# Design review: a minibinder against a cyclic nucleotide-binding domain

Target, a cyclic nucleotide-binding domain-containing protein from Betaproteobacteria: MSNFQIEEFSAGQTIFKLGDPATHLYFLEKGEVELIDKNERVFGVIPQGQSFGEAAILSGGIRGASIRAKGDVLCKKINNQEAAELLSTYSPLLVVIMEALLLQQTMNNAVKNT

Starting binder, 76 residues: MSEKLSAKDMKKDLKKILSEYEDVLEEFENSEEILKAFELVIDIVEEDPKDEELSDFVYTIIYSIIIRYALGIPPV

Predicted complex (target, then binder):
Amino acid sequence: MSNFQIEEFSAGQTIFKLGDPATHLYFLEKGEVELIDKNERVFGVIPQGQSFGEAAILSGGIRGASIRAKGDVLCKKINNQEAAELLSTYSPLLVVIMEALLLQQTMNNAVKNT
Amino acid sequence: MSEKLSAKDMKKDLKKILSEYEDVLEEFENSEEILKAFELVIDIVEEDPKDEELSDFVYTIIYSIIIRYALGIPPV
Repeated sequence: MSNFQIEEFSAGQTIFKLGDPATHLYFLEKGEVELIDKNERVFGVIPQGQSFGEAAILSGGIRGASIRAKGDVLCKKINNQEAAELLSTYSPLLVVIMEALLLQQTMNNAVKNT
Repeated sequence: MSEKLSAKDMKKDLKKILSEYEDVLEEFENSEEILKAFELVIDIVEEDPKDEELSDFVYTIIYSIIIRYALGIPPV
């Protein structure tokens, strides 16, 4: 059974940046994080209890936005290899379908941003 | 009244969550295929519940993706 690592962030601290390789999936245990676009504008907030960093599920996944701690934040995180293994252990089909959904989401957003 | 949903609560409510965003998702290109894929993912995880820790992991991811997909937010 994989163990999640605990990581804490202070208000204003960047967790990852737009365009970074997606190496970890995060679960927001306490606090909130901001979504930052390519123009450094906040365009969303992810509340406690959600996950983020789902591009890690994609092979060669890239962060579609920067993530910044809004206040003090506590996360659990898991690397992309372990995340894929856990999803595959749940069901072999789950990873395939989720990858397809995320790729479609990426294509939809790329068209809108051009 | 406003309490954080647990993984068990999300497991019971994933179809409800999807239905809450159905109107928005229907406006995407390939909306029929997108909705079918989400329904299939939900069916897979509901048909064969695993231990609490693995279920919590998977349901939280699915819940989060449905919401961000509907909001037009790219994968992060």

The site had a largely hydrophobic helical face, from target L86 to Q105, beside strands carrying target L25, F27, Q50 and S51. The binder laid its second and third helices across these surfaces, and its C-terminal tail reached the target loop around G64. All structures and outcomes here are model predictions, and none was measured in an experiment.

Each step mutated the parent, meaning the best binder up to that point.

## Helix 2 and the target's helical face

Step 1 was A37N/I67E. Binder A37 rested on target L101, while binder I67 only grazed target Q50. The predicted interface was better than the parent's, and both mutations were carried forward. N37 reached target I97 as well as L101, and E67 stayed at the fringe of target Q50. Wider coverage at 37 may have helped, as may replacing a little-used hydrophobic group at 67 with a charge.

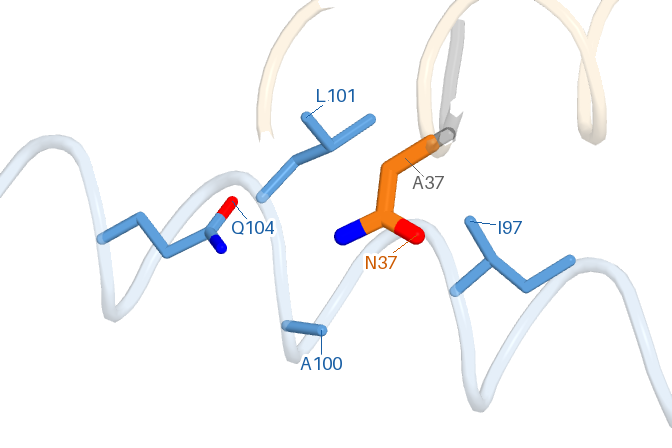
A37N near target I97, A100, L101 and Q104, with the old side chain gray, the new one orange and target residues blue. The close-ups each come from a single predicted structure, whose polar contacts are dashed; a bond that most other predictions lack is treated as absent in the text.

Step 2 tried I44Y/L54I/Y69H. Binder I44 packed against target Y90, L93 and L94, and binder L54 against target L86 and Y90. Binder Y69 lay along target L101, Q104 and Q105, hydrogen-bonding to the last one's backbone. Predicted binding deteriorated sharply. Y44 merely brushed target Y90, I54 lost target L86, and H69 hardly reached target Q105. Packing thinned at every mutated position, which probably explained the drop.

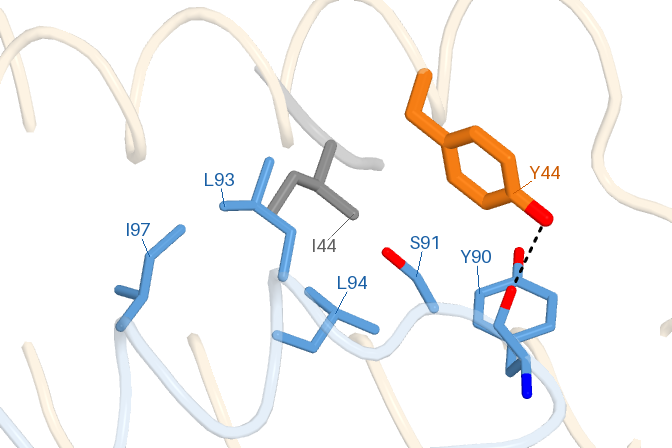
I44Y beside target Y90, S91, L93, L94 and I97.

Step 3 was F38I/L40M/V45A. Binder F38 sat on target L101 and binder L40 on target I97, with binder V45 just touching target Y90. The prediction for binding was a large loss. I38 and M40 kept the same partners, and A45 made a backbone hydrogen bond to target Y90. However, binder E46 lost its bond to that tyrosine and binder V41 left target L101. The smaller side chains at 38 and 45 may have supported this face less well.

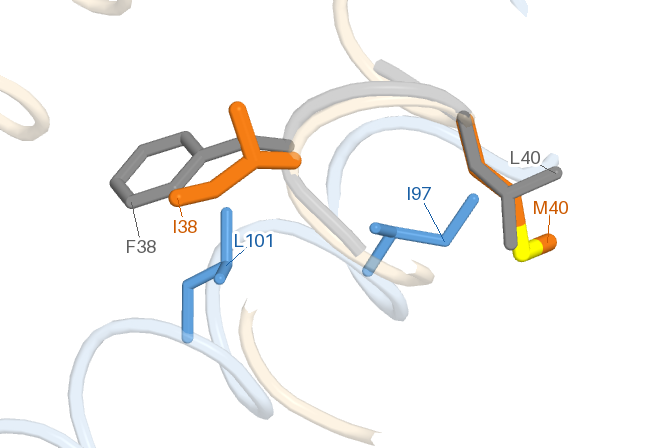
F38I and L40M with target I97 and L101.

## The tail and the helices behind it

Step 4 introduced L25I/E29P/I73Y. Binder L25 and E29 had no lasting target contacts. Binder I73 packed on target L35 and F43, with a backbone hydrogen bond to target Q105. The modelled complex was plausibly more stable, and this variant became the parent. Y73 kept those contacts and added packing on target G44, a hydrogen bond to the target F43 backbone and a backbone bond to target N109. Tyrosine seemed suited to a strand offering both a nonpolar surface and a backbone partner. I25 remained off the target, but P29 may have contributed by stiffening its loop, as neighboring binder N30 now bonded to target Q104.

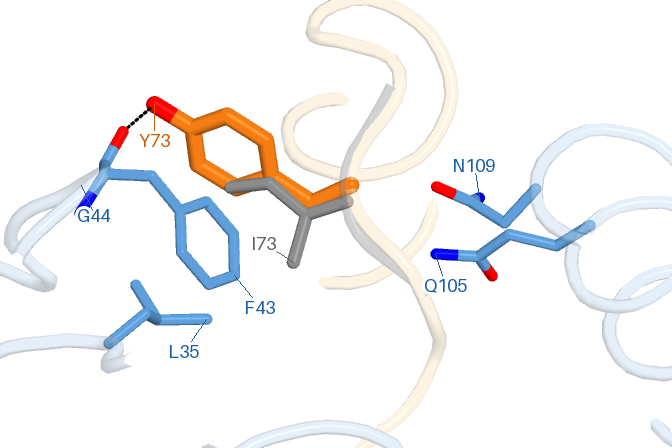
I73Y among target L35, F43, G44, Q105 and N109.

Step 5 was V41L/P75A. Binder V41 touched target L94 and I97. Binder P75 packed on target Q105 and T106 and shared a backbone hydrogen bond with target G64. The predicted interface improved on the parent's, so both mutations were kept. L41 extended to target M98 and L101, while A75 gave up the proline's packing but retained the backbone bond. Leucine's longer reach across the hydrophobic face was a likely benefit, although neither mutation was tried alone.

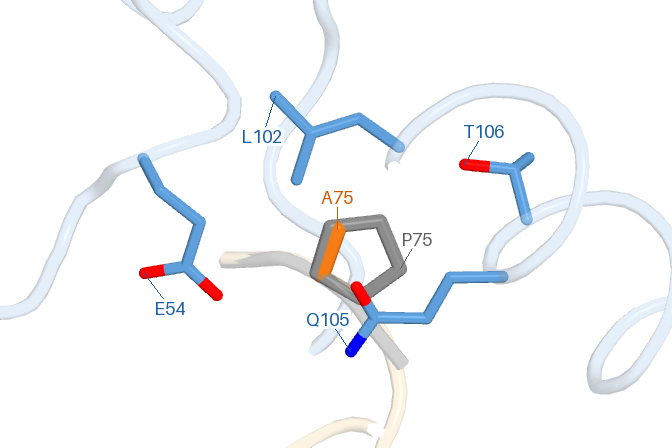
P75A near target E54, L102, Q105 and T106.

Step 6 tried I61L/V76L. Binder I61 packed on target L25, F27 and M98. Binder V76 touched target F16 and A65, with backbone hydrogen bonds to target E54 and R63. Binding was predicted to deteriorate. L61 traded target F27 for I57 and L87, and L76 traded target F16 for L35, E54 and I67. Both leucines found new partners but left an aromatic ring, suggesting that shape mattered more than added reach.

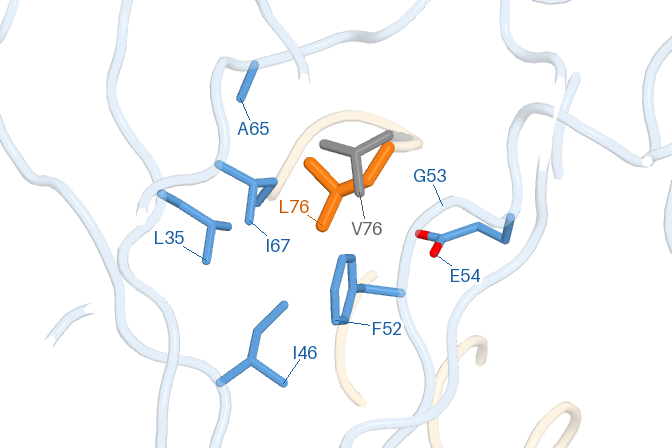
V76L with target L35, I46, F52, G53, E54, A65 and I67.

Step 7 was I44L/G72R/A75R. Binder I44 covered target Y90, L93 and L94, binder G72 skimmed target N109 and K112, and binder A75 bonded to the target G64 backbone. The binding prediction was a heavy loss. No reliable pose emerged, so the new contacts were unknown. Arginine could have crowded the tail at 75 or been repelled by target K112 at 72, but both ideas were conjecture.

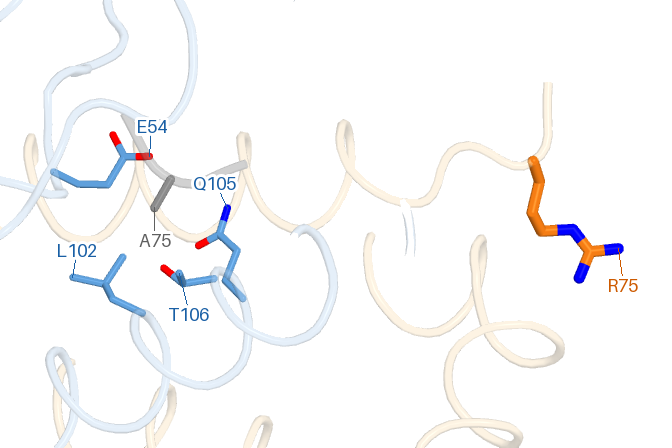
A75R, laid onto the parent's pose, near target E54, L102, Q105 and T106.

Step 8 combined L40E/V76L. Binder L40 by now only brushed target I97, and binder V76 lay against target F16 and A65. The modelled complex was plausibly far less stable. E40 stayed marginal, while L76 again left target F16 and also lost its backbone bond to target E54. Binder I34 came off target L101. A charge beside the hydrophobic face may have compounded a poorer tail fit.

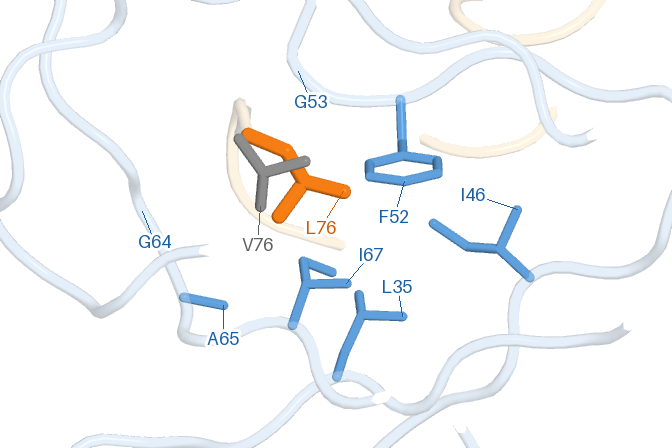
V76L with target L35, I46, F52, G53, G64, A65 and I67.

Step 9 was F28S/V76L. Binder F28 lightly touched target N108, and binder V76 held its place on target F16 and A65. The predicted interface was worse than the parent's. S28 made no lasting contact. L76 kept both backbone bonds but again exchanged target F16 for L35 and I67, and binder Y73 lost its bond to target N109. The larger terminal side chain may have unsettled the tail.

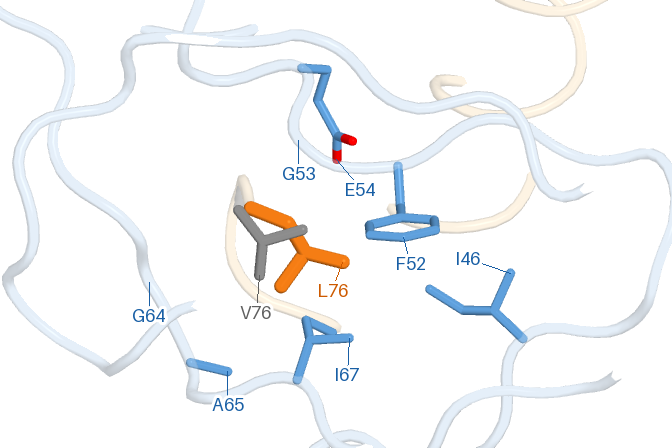
V76L with target I46, F52, G53, E54, G64, A65 and I67.

## The loop by target Y90, helix 3 and the tail

Step 10 tried P49Q/L71K. Neither binder P49 nor binder L71 touched the target consistently. Predicted binding deteriorated. Q49 just reached target Y90, K71 stayed clear, and binder I65 lost target L102. These small shifts explained little, though removing the proline may have loosened the loop.

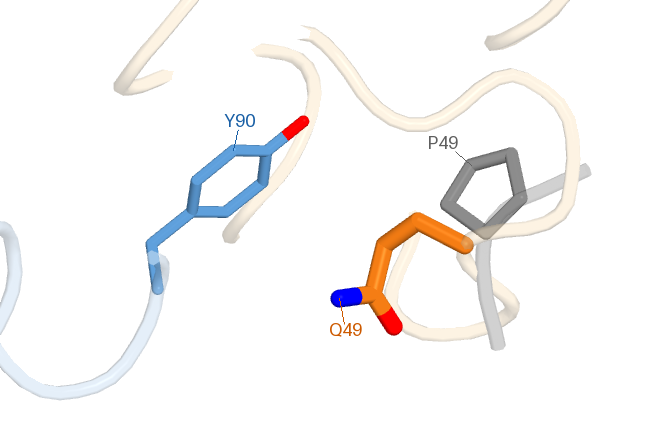
P49Q beside target Y90.

Step 11 was Y21E/D48I/V76L. Binder Y21 and D48 lacked persistent target contacts, while binder V76 packed on target F16 and A65. The prediction for binding was a large loss. E21 and I48 remained off the target, and L76 once more left target F16. Binder I34 and L41 both lost target L101, and binder N37 lost target I97, hinting that helix 2 had shifted.

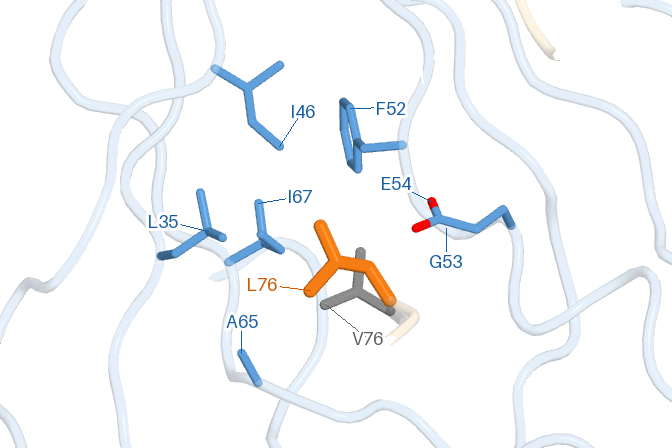
V76L among target L35, I46, F52, G53, E54, A65 and I67.

Step 12 combined L40E/I61L/L71K. Binder L40 grazed target I97, binder I61 sat on target L25, F27 and M98, and binder L71 had no regular partner. The modelled complex was plausibly much less stable. E40 lay against target L93, L61 again left target F27, and K71 stayed clear. Binder L41 lost target L101 and binder I44 lost target L94. Placing a carboxylate against leucine while reshaping the central packing was a likely cost.

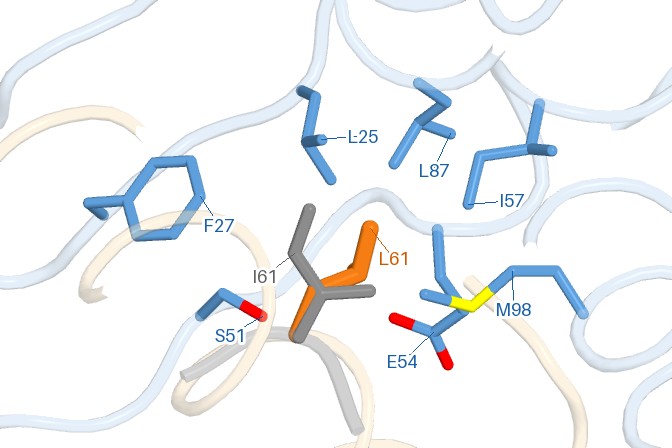
I61L with target L25, F27, S51, E54, I57, L87 and M98.

Step 13 was E46G/I61L. Binder E46 packed on target Y90 and bonded to it through the backbone, and binder I61 touched target L25, F27 and M98. The predicted interface was far worse than the parent's. G46 kept the bond but lost the packing, and L61 repeated its move away from target F27. Glycine probably also made the loop more flexible and so costlier to order.

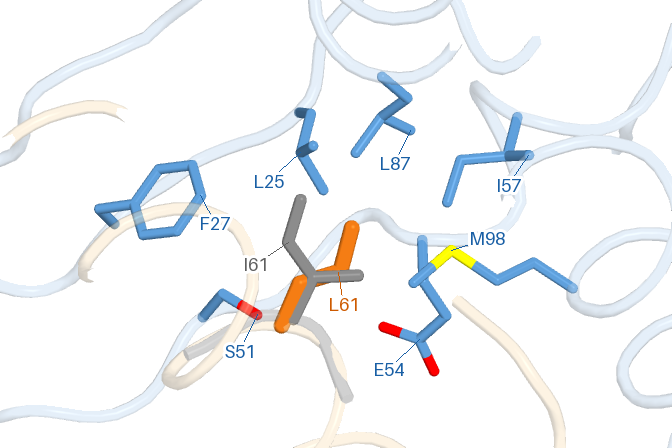
I61L near target L25, F27, S51, E54, I57, L87 and M98.

Step 14 tried L40E/T60V. Binder L40 was at the edge of target I97, and binder T60 packed on target F27 and Q50. Predicted binding fell steeply. E40 pressed on target I97, and V60 added target S51. Binder E46 lost its hold on target Y90, and binder F57 lost target L25. Every variant carrying L40E fared much worse, consistent with charge being unwelcome there, though T60V could have shared the blame.

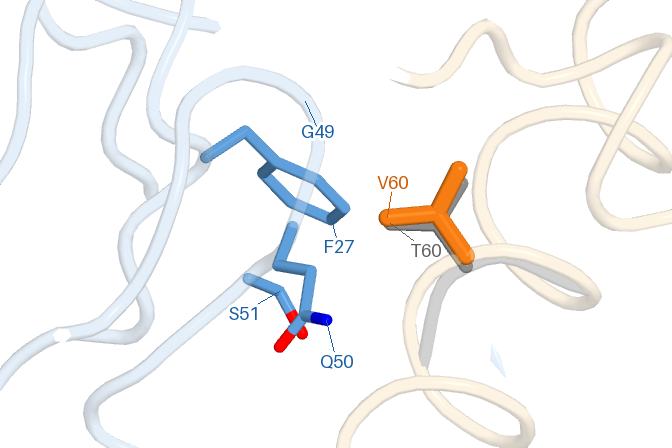
T60V with target F27, G49, Q50 and S51.

Step 15 was D48I/V76L, repeating step 11 without Y21E. Binder D48 had no stable target partner, and binder V76 rested on target F16 and A65. The binding prediction was again a large loss, so Y21E was not needed for such a drop. I48 packed on target Y90, but binder I44 and E46 lost that ring, and L76 left target F16. Isoleucine may have disturbed a loop better suited to aspartate.

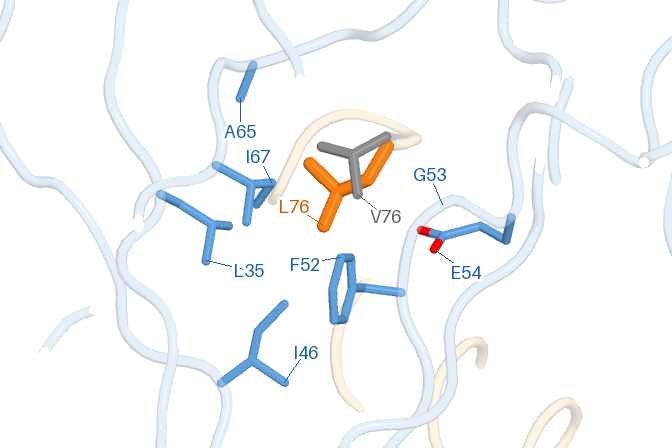
V76L beside target L35, I46, F52, G53, E54, A65 and I67.

## The edges of the site

Step 16 was I44R/R68M/Y69H. Binder I44 packed on target Y90, L93 and L94. Binder R68 touched target I46 and bonded to the target S51 backbone, while binder Y69 lay on target Q104 and Q105 and bonded to target N108. The modelled complex was plausibly far less stable. R44 replaced its packing with a hydrogen bond to the target Y90 backbone. M68 and H69 kept their packing but lost their hydrogen bonds. The single new bond at 44 probably could not repay these losses.

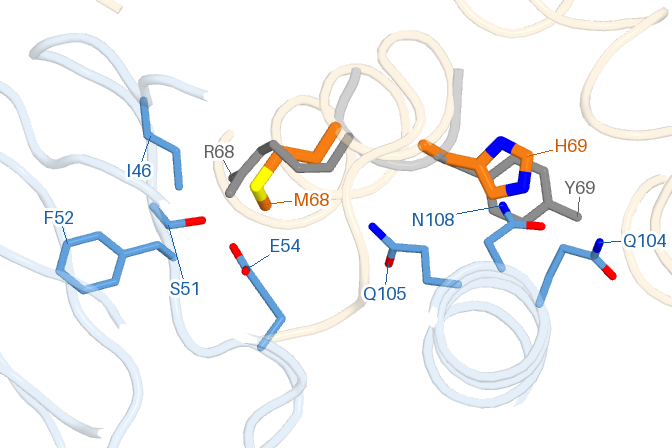
R68M and Y69H with target I46, S51, F52, E54, Q104, Q105 and N108.

Step 17 tried N30D/E46D. Binder N30 hydrogen-bonded to target Q104, and binder E46 both packed on and bonded to target Y90. The predicted interface was worse than the parent's. D30 lost its bond, perhaps because aspartate lacks the amide's hydrogen donor. D46 kept the backbone bond but, like glycine earlier, seemed too short to pack on the ring.

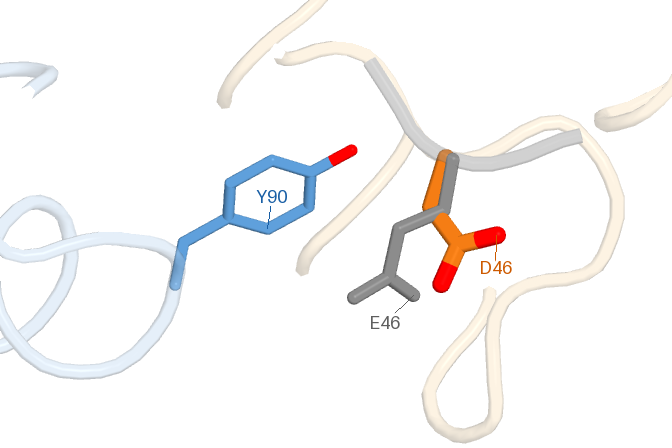
E46D beside target Y90.

Step 18 was P29E/V45I. Binder P29 packed on target N108, and binder V45 skimmed target Y90. Predicted binding deteriorated. E29 only brushed target N108, I45 gained nothing, and binder N30 lost its bond to target Q104. That bond had appeared when the proline arrived in step 4, supporting the idea that proline helped position this loop.

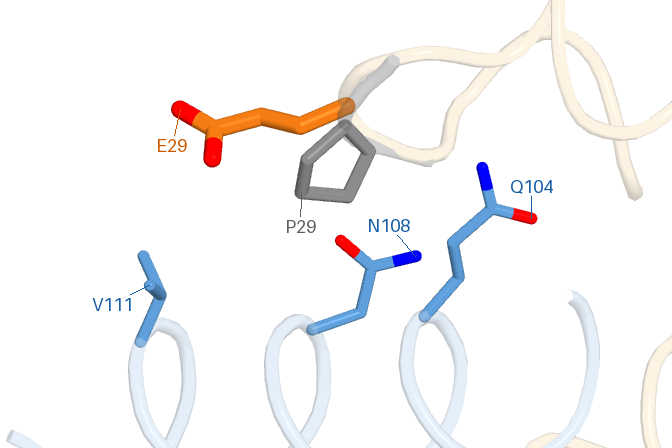
P29E near target Q104, N108 and V111.

## The resulting binder

The best design came from step 5 and carried L25I/E29P/A37N/V41L/I67E/I73Y/P75A. It was predicted to be far better than the start, with a confidently modelled interface.

Its sequence: MSEKLSAKDMKKDLKKILSEYEDVIEEFPNSEEILKNFELLIDIVEEDPKDEELSDFVYTIIYSIIERYALGYPAV

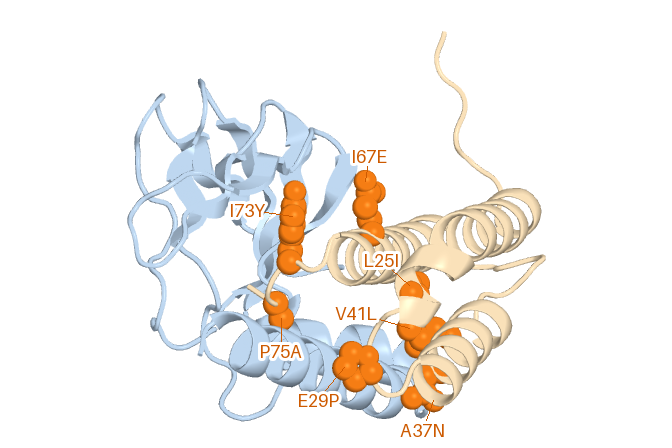
The whole final complex, with the target pale blue, the binder pale orange and the side chains that differ from the start shown as orange spheres.

## What this target wants

The predictions favored close hydrophobic coverage of target Y90, L93, L94, I97, M98 and L101, supplied by binder F38, L41, I44, L54 and V58, with N37 alongside. On helix 3, binder F57 spanned a broad patch including target F4, L25, F27 and L87. Branched binder I61 stayed on target F27, and binder I65 reached target M98 and L102.

Around this core they favored hydrogen-bonding side chains: binder S64 and R68 for target S51, E67 for target Q50, Y69 for target N108 and N30 for target Q104, with proline at binder 29. Binder 46 appeared to need enough length to lie on target Y90. The preferred tail had tyrosine at 73 against target L35 and F43, alanine at 75 bonded to the target G64 backbone, and valine at 76 against target F16.

The predictions disfavored variants with glutamate at binder 40, any tested replacement of I44, isoleucine at 48, leucine at 61 or 76, histidine at 69, or arginines at 72 and 75. Every step changed several residues together, so these preferences describe recurring or plausible patterns, with no single mutation shown to be the cause.